# Mutating a nanobody against a bacterial abasic site processing protein

The target was a bacterial abasic site processing protein, possibly a single domain of it. The site combined loop and helix residues near both ends of the chain with a few strand residues, and was rich in proline.

Target sequence: MCGRYTLHAPIEQLAAHFHLLQMQQLTPRFNIAPSQAVPVVRRESSQRELAMLRWGLIPSWAKEEKTSYSMINARAETIATKPAFRSAFRHRRCLIPADGFYEWKSAADGTKQPYYIRRRDGEVFAFAGLWEHWEGETGKCIDSCTIIVTDANKLIRPIHDRMPVILEPADYEAWLNPKNQDTHTLTALLRPYPPEKMDDYPVSRRVNRPANDDPECMVSIS

Starting nanobody: AVQLQASGGGFVQPGGSLRLSCAASGFTSSNYLIGWFRQAPGKEREFVSAIDWSGGYTYYADSVKGRFTISRDNSKNTVYLQMNSLRAEDTATYYCAARDLSKNRPGNPWGYWGQGTQVTVSS

Co-folded model of the target and the binder:
Amino acid sequence: MCGRYTLHAPIEQLAAHFHLLQMQQLTPRFNIAPSQAVPVVRRESSQRELAMLRWGLIPSWAKEEKTSYSMINARAETIATKPAFRSAFRHRRCLIPADGFYEWKSAADGTKQPYYIRRRDGEVFAFAGLWEHWEGETGKCIDSCTIIVTDANKLIRPIHDRMPVILEPADYEAWLNPKNQDTHTLTALLRPYPPEKMDDYPVSRRVNRPANDDPECMVSIS
Amino acid sequence: AVQLQASGGGFVQPGGSLRLSCAASGFTSSNYLIGWFRQAPGKEREFVSAIDWSGGYTYYADSVKGRFTISRDNSKNTVYLQMNSLRAEDTATYYCAARDLSKNRPGNPWGYWGQGTQVTVSS
């Protein structure tokens, strides 16, 4: 389950990478966790926008905002049919910027060892995501998102059996376009990222506490 | 070349205060963290605090939260660490360091280091 990641790249780099026309300052983050507001790239009209969404998708039909239905990941294998995701998969796709993510490997002594996983070239990338709009009975509105996950590639498999779907820039427009209803082609994008383009290393258990959101979370212990 | 000059160390009694300075030069952009580390004799170097040069966002190790305050003065290209309520365990050589936020380097991303300044907390 992808439940922690980083985004510390400057807004100028994100704007260049995602072709954003508007810039807003972002706090550099080193331990982004579920339920937090996270930067999301989406396209509702002709322009891409960077918006802050709650990580943990709230289905539009949910009766309350604090519900057991809040979902931080969506499985690529079922998103086209699962009630919480199928409408968003058709109409509300997004990109979730990151520079790396964490996964925990079970150790022989029963403890869990966190690893930091990134592109080998150190560049920013995007998870494939879905977003949803929820409106409560009092008119309160929440926009929320989920990260799409798939089977782990050969690099990640020794650590965890799932990994986030990472999209290539060439696929961003097809994924973001809300009028693109070619679900066969969209589903084909939801594949494990090539392991040869990635690397990983162990980090300290400092990252285990979400409140420890500082640069030391991603420093190698090896 | 990025250069960092730490200063402001000294002797102080427990409960006292000191202010460290890190003069920074040679940056080609504002996309850096400037931070403080410390190392006591026989111990590993540890993170103390950092500040984002452009946005001014701050980070603190748990051991110093509420006692230390990091700040910057961009007109002087200087980062300050105000250390209050000092304790014997704060005794260490303090180092100023910088890292490029635009790069996600593996391992230890703090690529630039200044000379240390000694802080001694003793009665």
């Amino acid at each position: 389950m992808c439940g922690r990641y980083t985004l510390h790249a400057p807004i100028e780099q994100l704007a260049a990478h995602f072709h954003l026309l508007q810039m807003q300052q972002l706090t550099p983050r080193f331990n982004i966790a579920p339920s937090q507001a996270v930067p999301v790239v989406r396209r509702e009209s002709s322009q891409r926008e960077l918006a802050m969404l709650r990580w943990g998708l709230i289905p539009s039909w949910a009766k309350e905002e604090k519900t057991s239905y809040s979902m931080i990941n969506a499985r690529a294998e079922t998103i086209a049919t699962k009630p919480a995701f199928r409408s968003a998969f058709r109409h509300r796709r997004c990109l979730i910027p990151a520079d790396g993510f964490y996964e925990w490997k079970s150790a022989a002594d029963g403890t869990k060892q966190p690893y930091y996983i990134r592109r080998r070239d150190g560049e920013v990338f995007a998870f494939a995501g879905l977003w949803e709009h929820w409106e409560g009975e009092t008119g309160k509105c929440i926009d929320s998102c989920t990260i799409i996950v798939t089977d782990a590639n050969k690099l990640i498999r020794p650590i965890h059996d799932r990994m986030p779907v990472i999209l290539e820039p060439a696929d961003y427009e097809a994924w973001l376009n809300p009028k693109n209803q070619d679900t066969h082609t969209l589903t084909a994008l939801l594949r494990p990222y090539p392991p040869e383009k990635m690397d990983d290393y162990p980090v300290s258990r400092r990252v285990n506490r979400p409140a420890n959101d500082d640069p030391e979370c991603m420093v190698s212990i090896s | 070349a990025v250069q960092l000059q730490a200063s402001g160390g000294g002797f102080v009694q427990p409960g006292g205060s000191l202010r460290l300075s890190c003069a920074a030069s040679g940056f080609t952009s504002s996309n850096y963290l400037i931070g403080w580390f410390r190392q006591a004799p026989g111990k590993e170097r540890e993170f103390v605090s950092a500040i984002d040069w452009s946005g001014g966002y701050t980070y603190y190790a748990d051991s110093v939260k509420g006692r230390f305050t990091i700040s910057r003065d961009n007109s002087k290209n200087t980062v300050y660490l105000q250390m209050n309520s000092l304790r014997a365990e704060d005794t260490a050589t303090y180092y100023c360091a910088a890292r490029d936020l635009s790069k996600n380097r593996p391992g230890n991303p703090w690529g630039y280091w200044g000379q240390g300044t000694q802080v001694t907390v003793s009665s």

All structures and binding outcomes here came from computational prediction, and none was measured experimentally. Numbering runs sequentially along each chain, without an antibody scheme.

In the starting model, CDR2 lay against target L26 to F30, CDR3 reached from target H8 and P10 across to R118 and S220, and framework F47 covered target D214 to E216. Each variant was compared with its parent, the best design up to that point.

## S102Q

Binder S102, in CDR3, rested against target P10 and hydrogen-bonded through its backbone to target Q13. Put simply, S102Q made the predicted binding much weaker. The variant could not be placed reliably, but the longer glutamine may have lacked room.

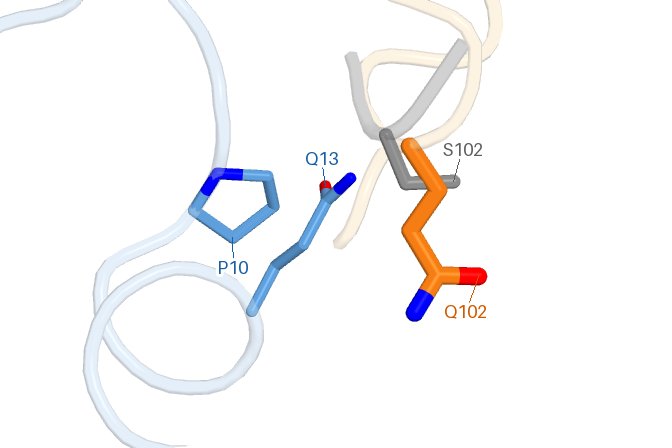
S102Q laid onto the parent's pose near target P10 and Q13, with the old side chain gray, the new one orange and target residues blue. These views use one predicted model apiece and draw its polar contacts as dashes; some don't hold up in repeat predictions, and the text doesn't count them.

## G107I

G107 in CDR3 shared a backbone-to-backbone hydrogen bond with target S220. Computed against the parent, G107I was strongly negative for binding. No trustworthy arrangement emerged, perhaps because a bulky, beta-branched residue disturbed this close backbone approach.

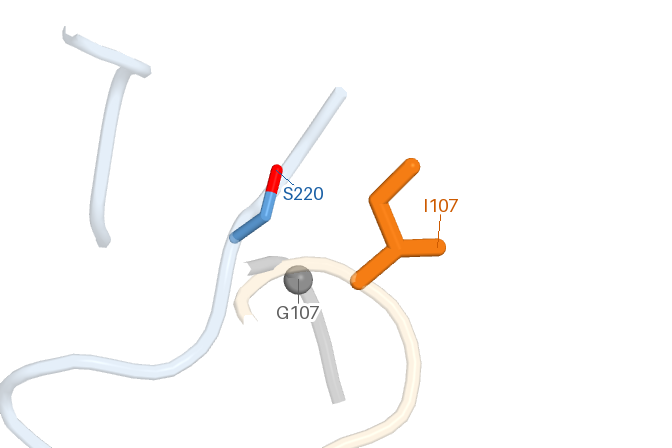
G107I laid onto the parent's pose beside target S220.

## W110Y

The indole of CDR3 W110 lay against target P215. With W110Y, the complex was predicted to form far less readily. Its geometry was uncertain, though the smaller ring plausibly covered the proline less well or gave the loop less support.

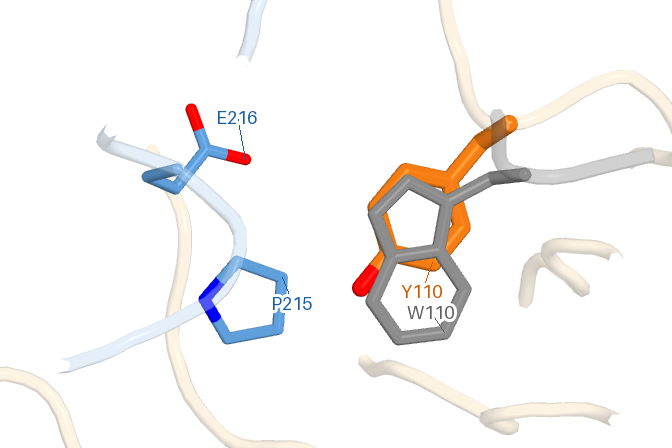
W110Y with target P215 and E216.

## G107Y

This mutation put an aromatic ring on binder G107, the backbone partner of target S220. The G107Y form was predicted to grip the target much less tightly. As with isoleucine, there was no dependable placement, suggesting that a large hydrophobic group fitted poorly here.

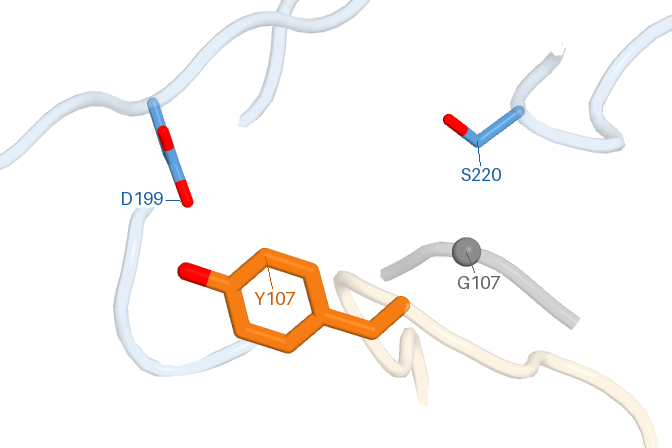
G107Y with target D199 and S220.

## N104G

CDR3 N104 nestled among target H8, D99, Y116 and G122. It hydrogen-bonded to the target's Y116 and D99 backbone, and through its own backbone to target R118. The N104G binder was a far weaker predicted hit than the parent. It found no convincing position, probably because glycine removed an anchoring amide and loosened the loop.

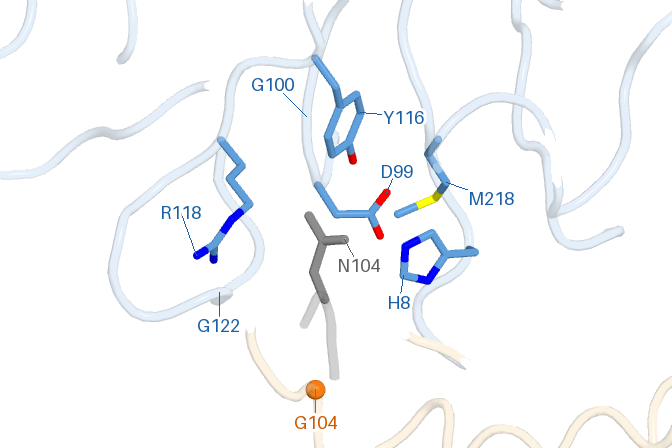
N104G laid onto the parent's pose among target residues including H8, D99, Y116, R118 and G122.

## G111A

G111 in CDR3 had no lasting contact with the target. G111A made the nanobody stick more tightly in the prediction, and was carried forward. Alanine made no lasting contact either, and binder N104 lost its packing against target D99, so contacts did not explain the gain. The methyl group may have stiffened the loop.

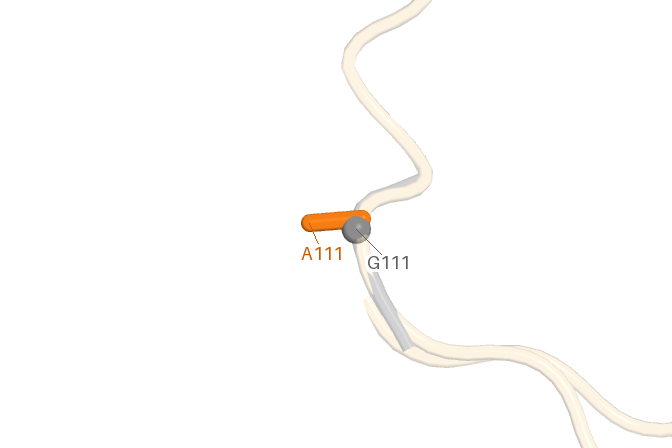
G111A, with no target residue close enough to be drawn.

## D52T

D52 in CDR2 sat against target P28. Compared with the parent, D52T was positive for computed binding, and it joined G111A. Threonine kept the proline contact, while binder N104 lost its packing against target Y116. An uncharged side chain with a methyl group probably suited the nonpolar proline ring better than a carboxylate did.

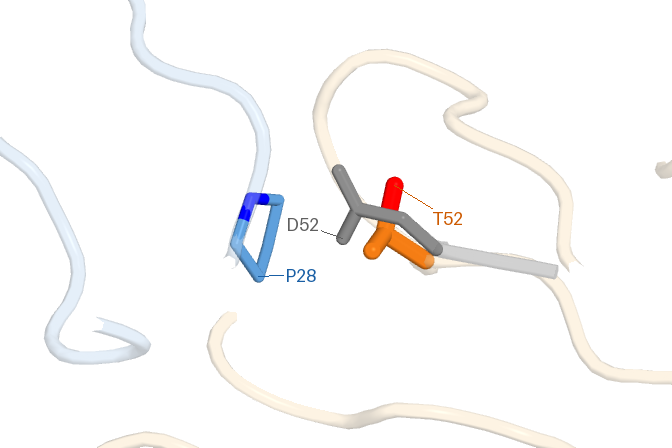
D52T beside target P28.

## Y59S

CDR2 Y59 hydrogen-bonded to the backbone of target P28 and leaned on target F30, D214 and P215. Upon Y59S, the modelled complex formed much less readily. Serine held no consistent contact, and the nanobody adopted a different pose. Tyrosine's ring and reach had probably helped orient it by bridging two separate target segments.

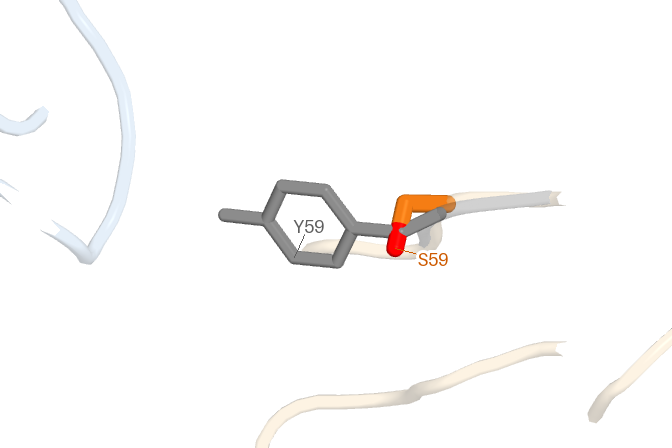
Y59S with the parent laid onto the new pose, and no target residue close enough to be drawn.

## S102H

In this parent, binder S102 still touched target P10. The S102H form had a much looser predicted grip. Histidine lay against target Q13 and no longer met P10. Together with the glutamine result, this suggested that the position needed a small side chain.

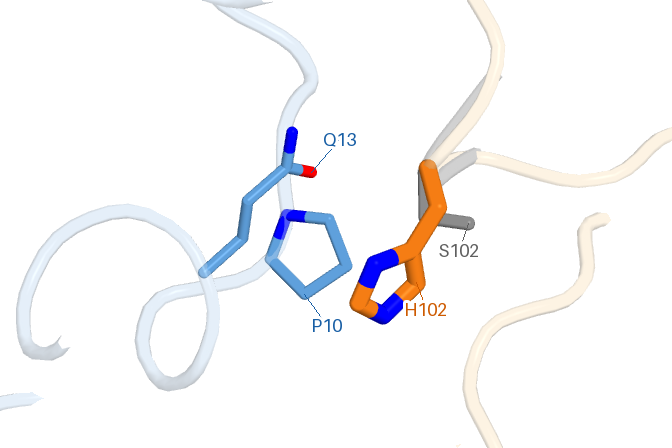
S102H with target P10 and Q13.

## R99F

Binder R99, in CDR3, only grazed target H8, F30, P215 and M218. With R99F, the binder was a far stronger predicted hit and became the parent. Phenylalanine settled against target H8, F30 and P215, and the backbone of binder G107 gained a hydrogen bond to target Y201. Binder Y57 lost contact with target L26 and P28, as did binder Y59 with target P215. This largely nonpolar patch probably accepted a hydrophobic group more easily than a charge that is costly to bury.

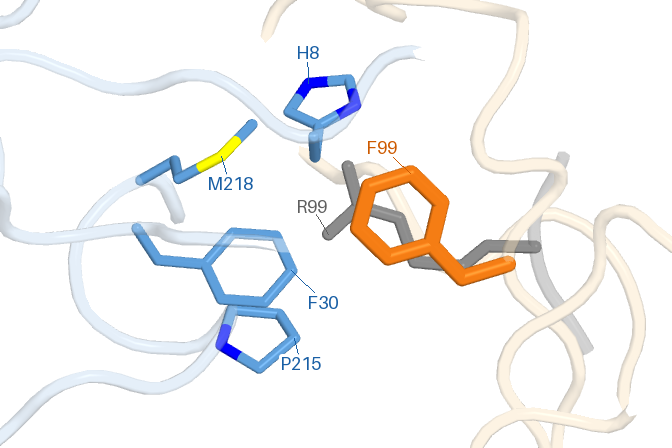
R99F among target H8, F30, P215 and M218.

## F99I

Binder F99 now contacted target H8, F30 and P215. In short, F99I left the nanobody predicted to stick about as before, so phenylalanine stayed. Isoleucine retained only the P215 contact. The earlier gain therefore seemed to owe more to replacing arginine with something hydrophobic than to the aromatic ring itself.

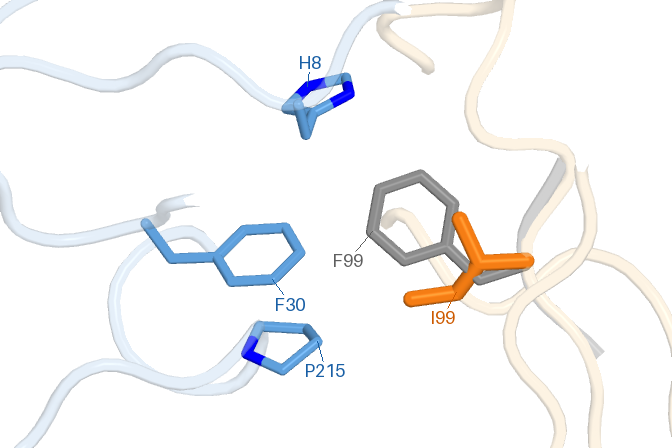
F99I with target H8, F30 and P215.

## Y57V

CDR2 Y57 rested on target T27. Computed against the parent, Y57V was essentially flat for binding and was not kept. Valine made the same contact, suggesting that the ring and hydroxyl were dispensable.

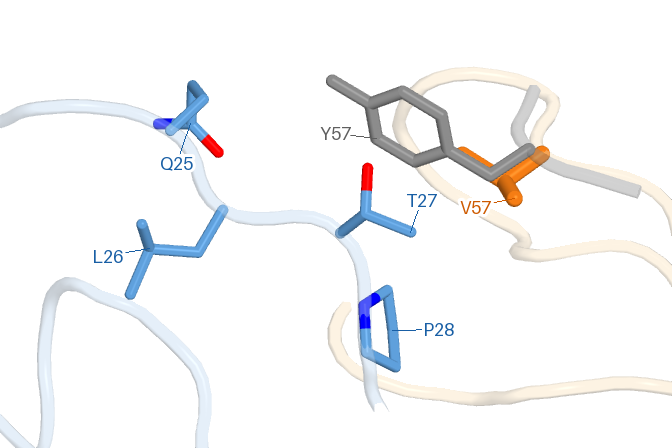
Y57V beside target Q25, L26, T27 and P28.

## G107N

The backbone of binder G107 hydrogen-bonded to target Y201 and S220. Upon G107N, the complex was expected to form about as readily, and glycine stayed. Asparagine preserved both bonds and lay against S220, while binder N104 gained a hydrogen bond to target H8, all without a clear benefit. Asparagine may have fitted where isoleucine and tyrosine had not because it is compact and polar, although those were tried in a different parent.

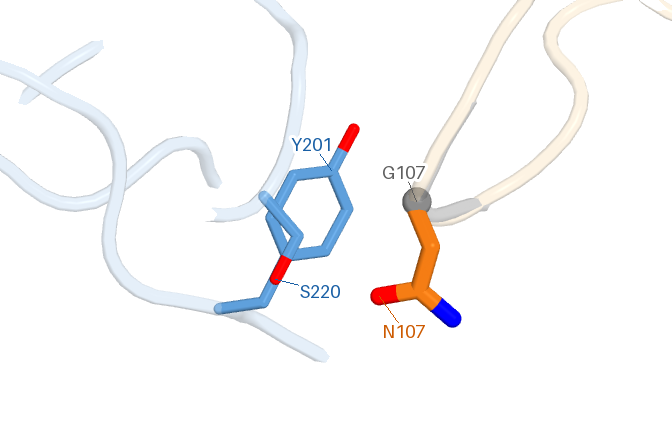
G107N with target Y201 and S220.

## L101V

CDR3 L101 touched target P10 and P28, and its backbone hydrogen-bonded to target H8. The L101V form gripped about as tightly in the model and was not adopted. Valine lost both proline contacts but kept the hydrogen bond, while binder F99 picked up target M218. The backbone bond may have mattered most, or the new contact may have compensated.

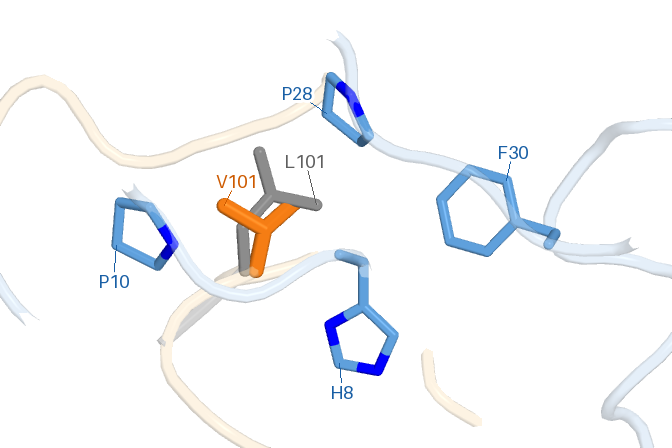
L101V among target H8, P10, P28 and F30.

## P106L

CDR3 P106 lay against target R118. The P106L binder was a comparable predicted hit, leaving the parent unchanged. Leucine reached target D199 and Y201 as well as R118, but binder N104 lost its contact with target H8, and binder G107 its bond to Y201. The gains and losses plausibly cancelled.

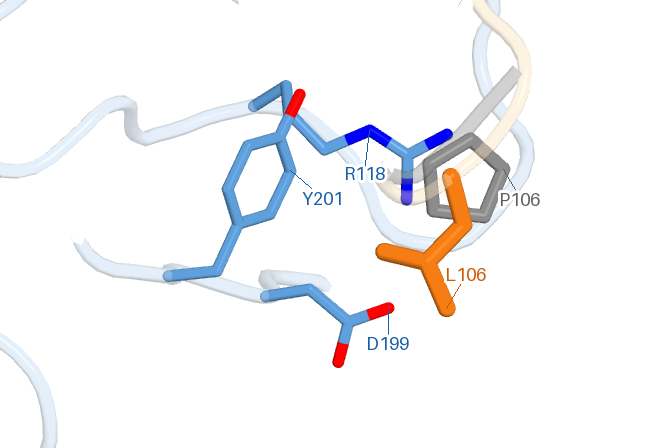
P106L with target R118, D199 and Y201.

## N108S

CDR3 N108 merely brushed target V219. Put simply, N108S left predicted binding about where it was, and asparagine stayed. Serine made no persistent contact, consistent with a peripheral position.

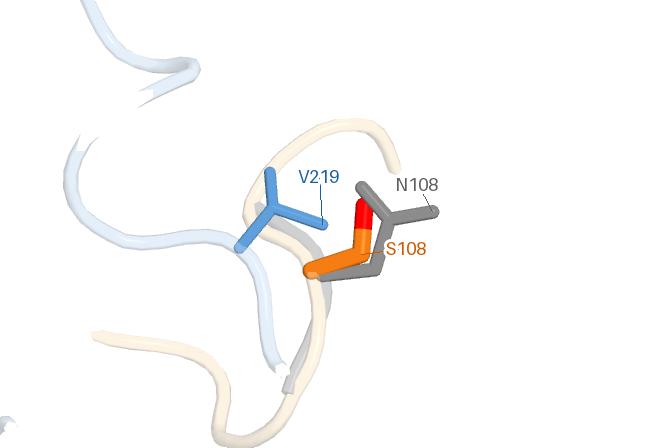
N108S near target V219.

## The resulting design and the target's preferences

The best design carried D52T, R99F and G111A. Its predicted binding was far better than that of the starting nanobody, and its interface was modelled with confidence.

Final sequence: AVQLQASGGGFVQPGGSLRLSCAASGFTSSNYLIGWFRQAPGKEREFVSAITWSGGYTYYADSVKGRFTISRDNSKNTVYLQMNSLRAEDTATYYCAAFDLSKNRPGNPWAYWGQGTQVTVSS

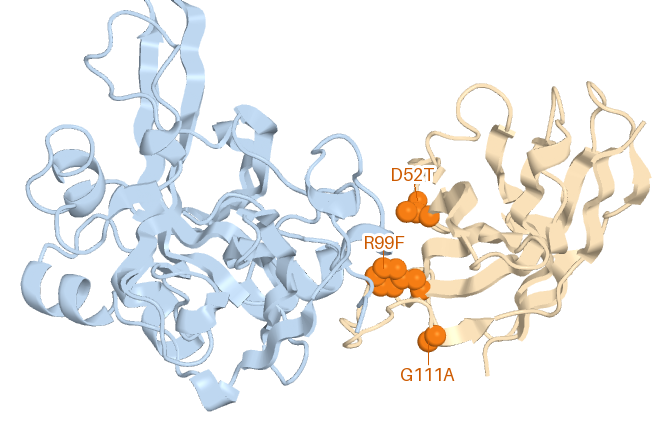
The whole final complex, with the target pale blue, the binder pale orange and side chains that differ from the start as orange spheres.

The predictions favored uncharged side chains against the target's rings. Above all, they favored a hydrophobic residue at binder position 99, either phenylalanine or isoleucine, facing target P215. They also preferred threonine to aspartate at binder 52, beside target P28, and alanine to glycine at binder 111, possibly for loop shape.

Three original binder residues also appeared to carry the interface. These were Y59, with its ring and hydrogen bond at target F30 and P28; N104, with its polar network around target D99, Y116 and R118; and W110, which covered target P215 and in the final model hydrogen-bonded to E216. Binder positions 57, 101, 106 and 108 each tolerated the one substitution tried. On the binder, the predictions argued against arginine at 99, shrinking Y59, N104 or W110, enlarging S102, and placing a bulky hydrophobic side chain at 107.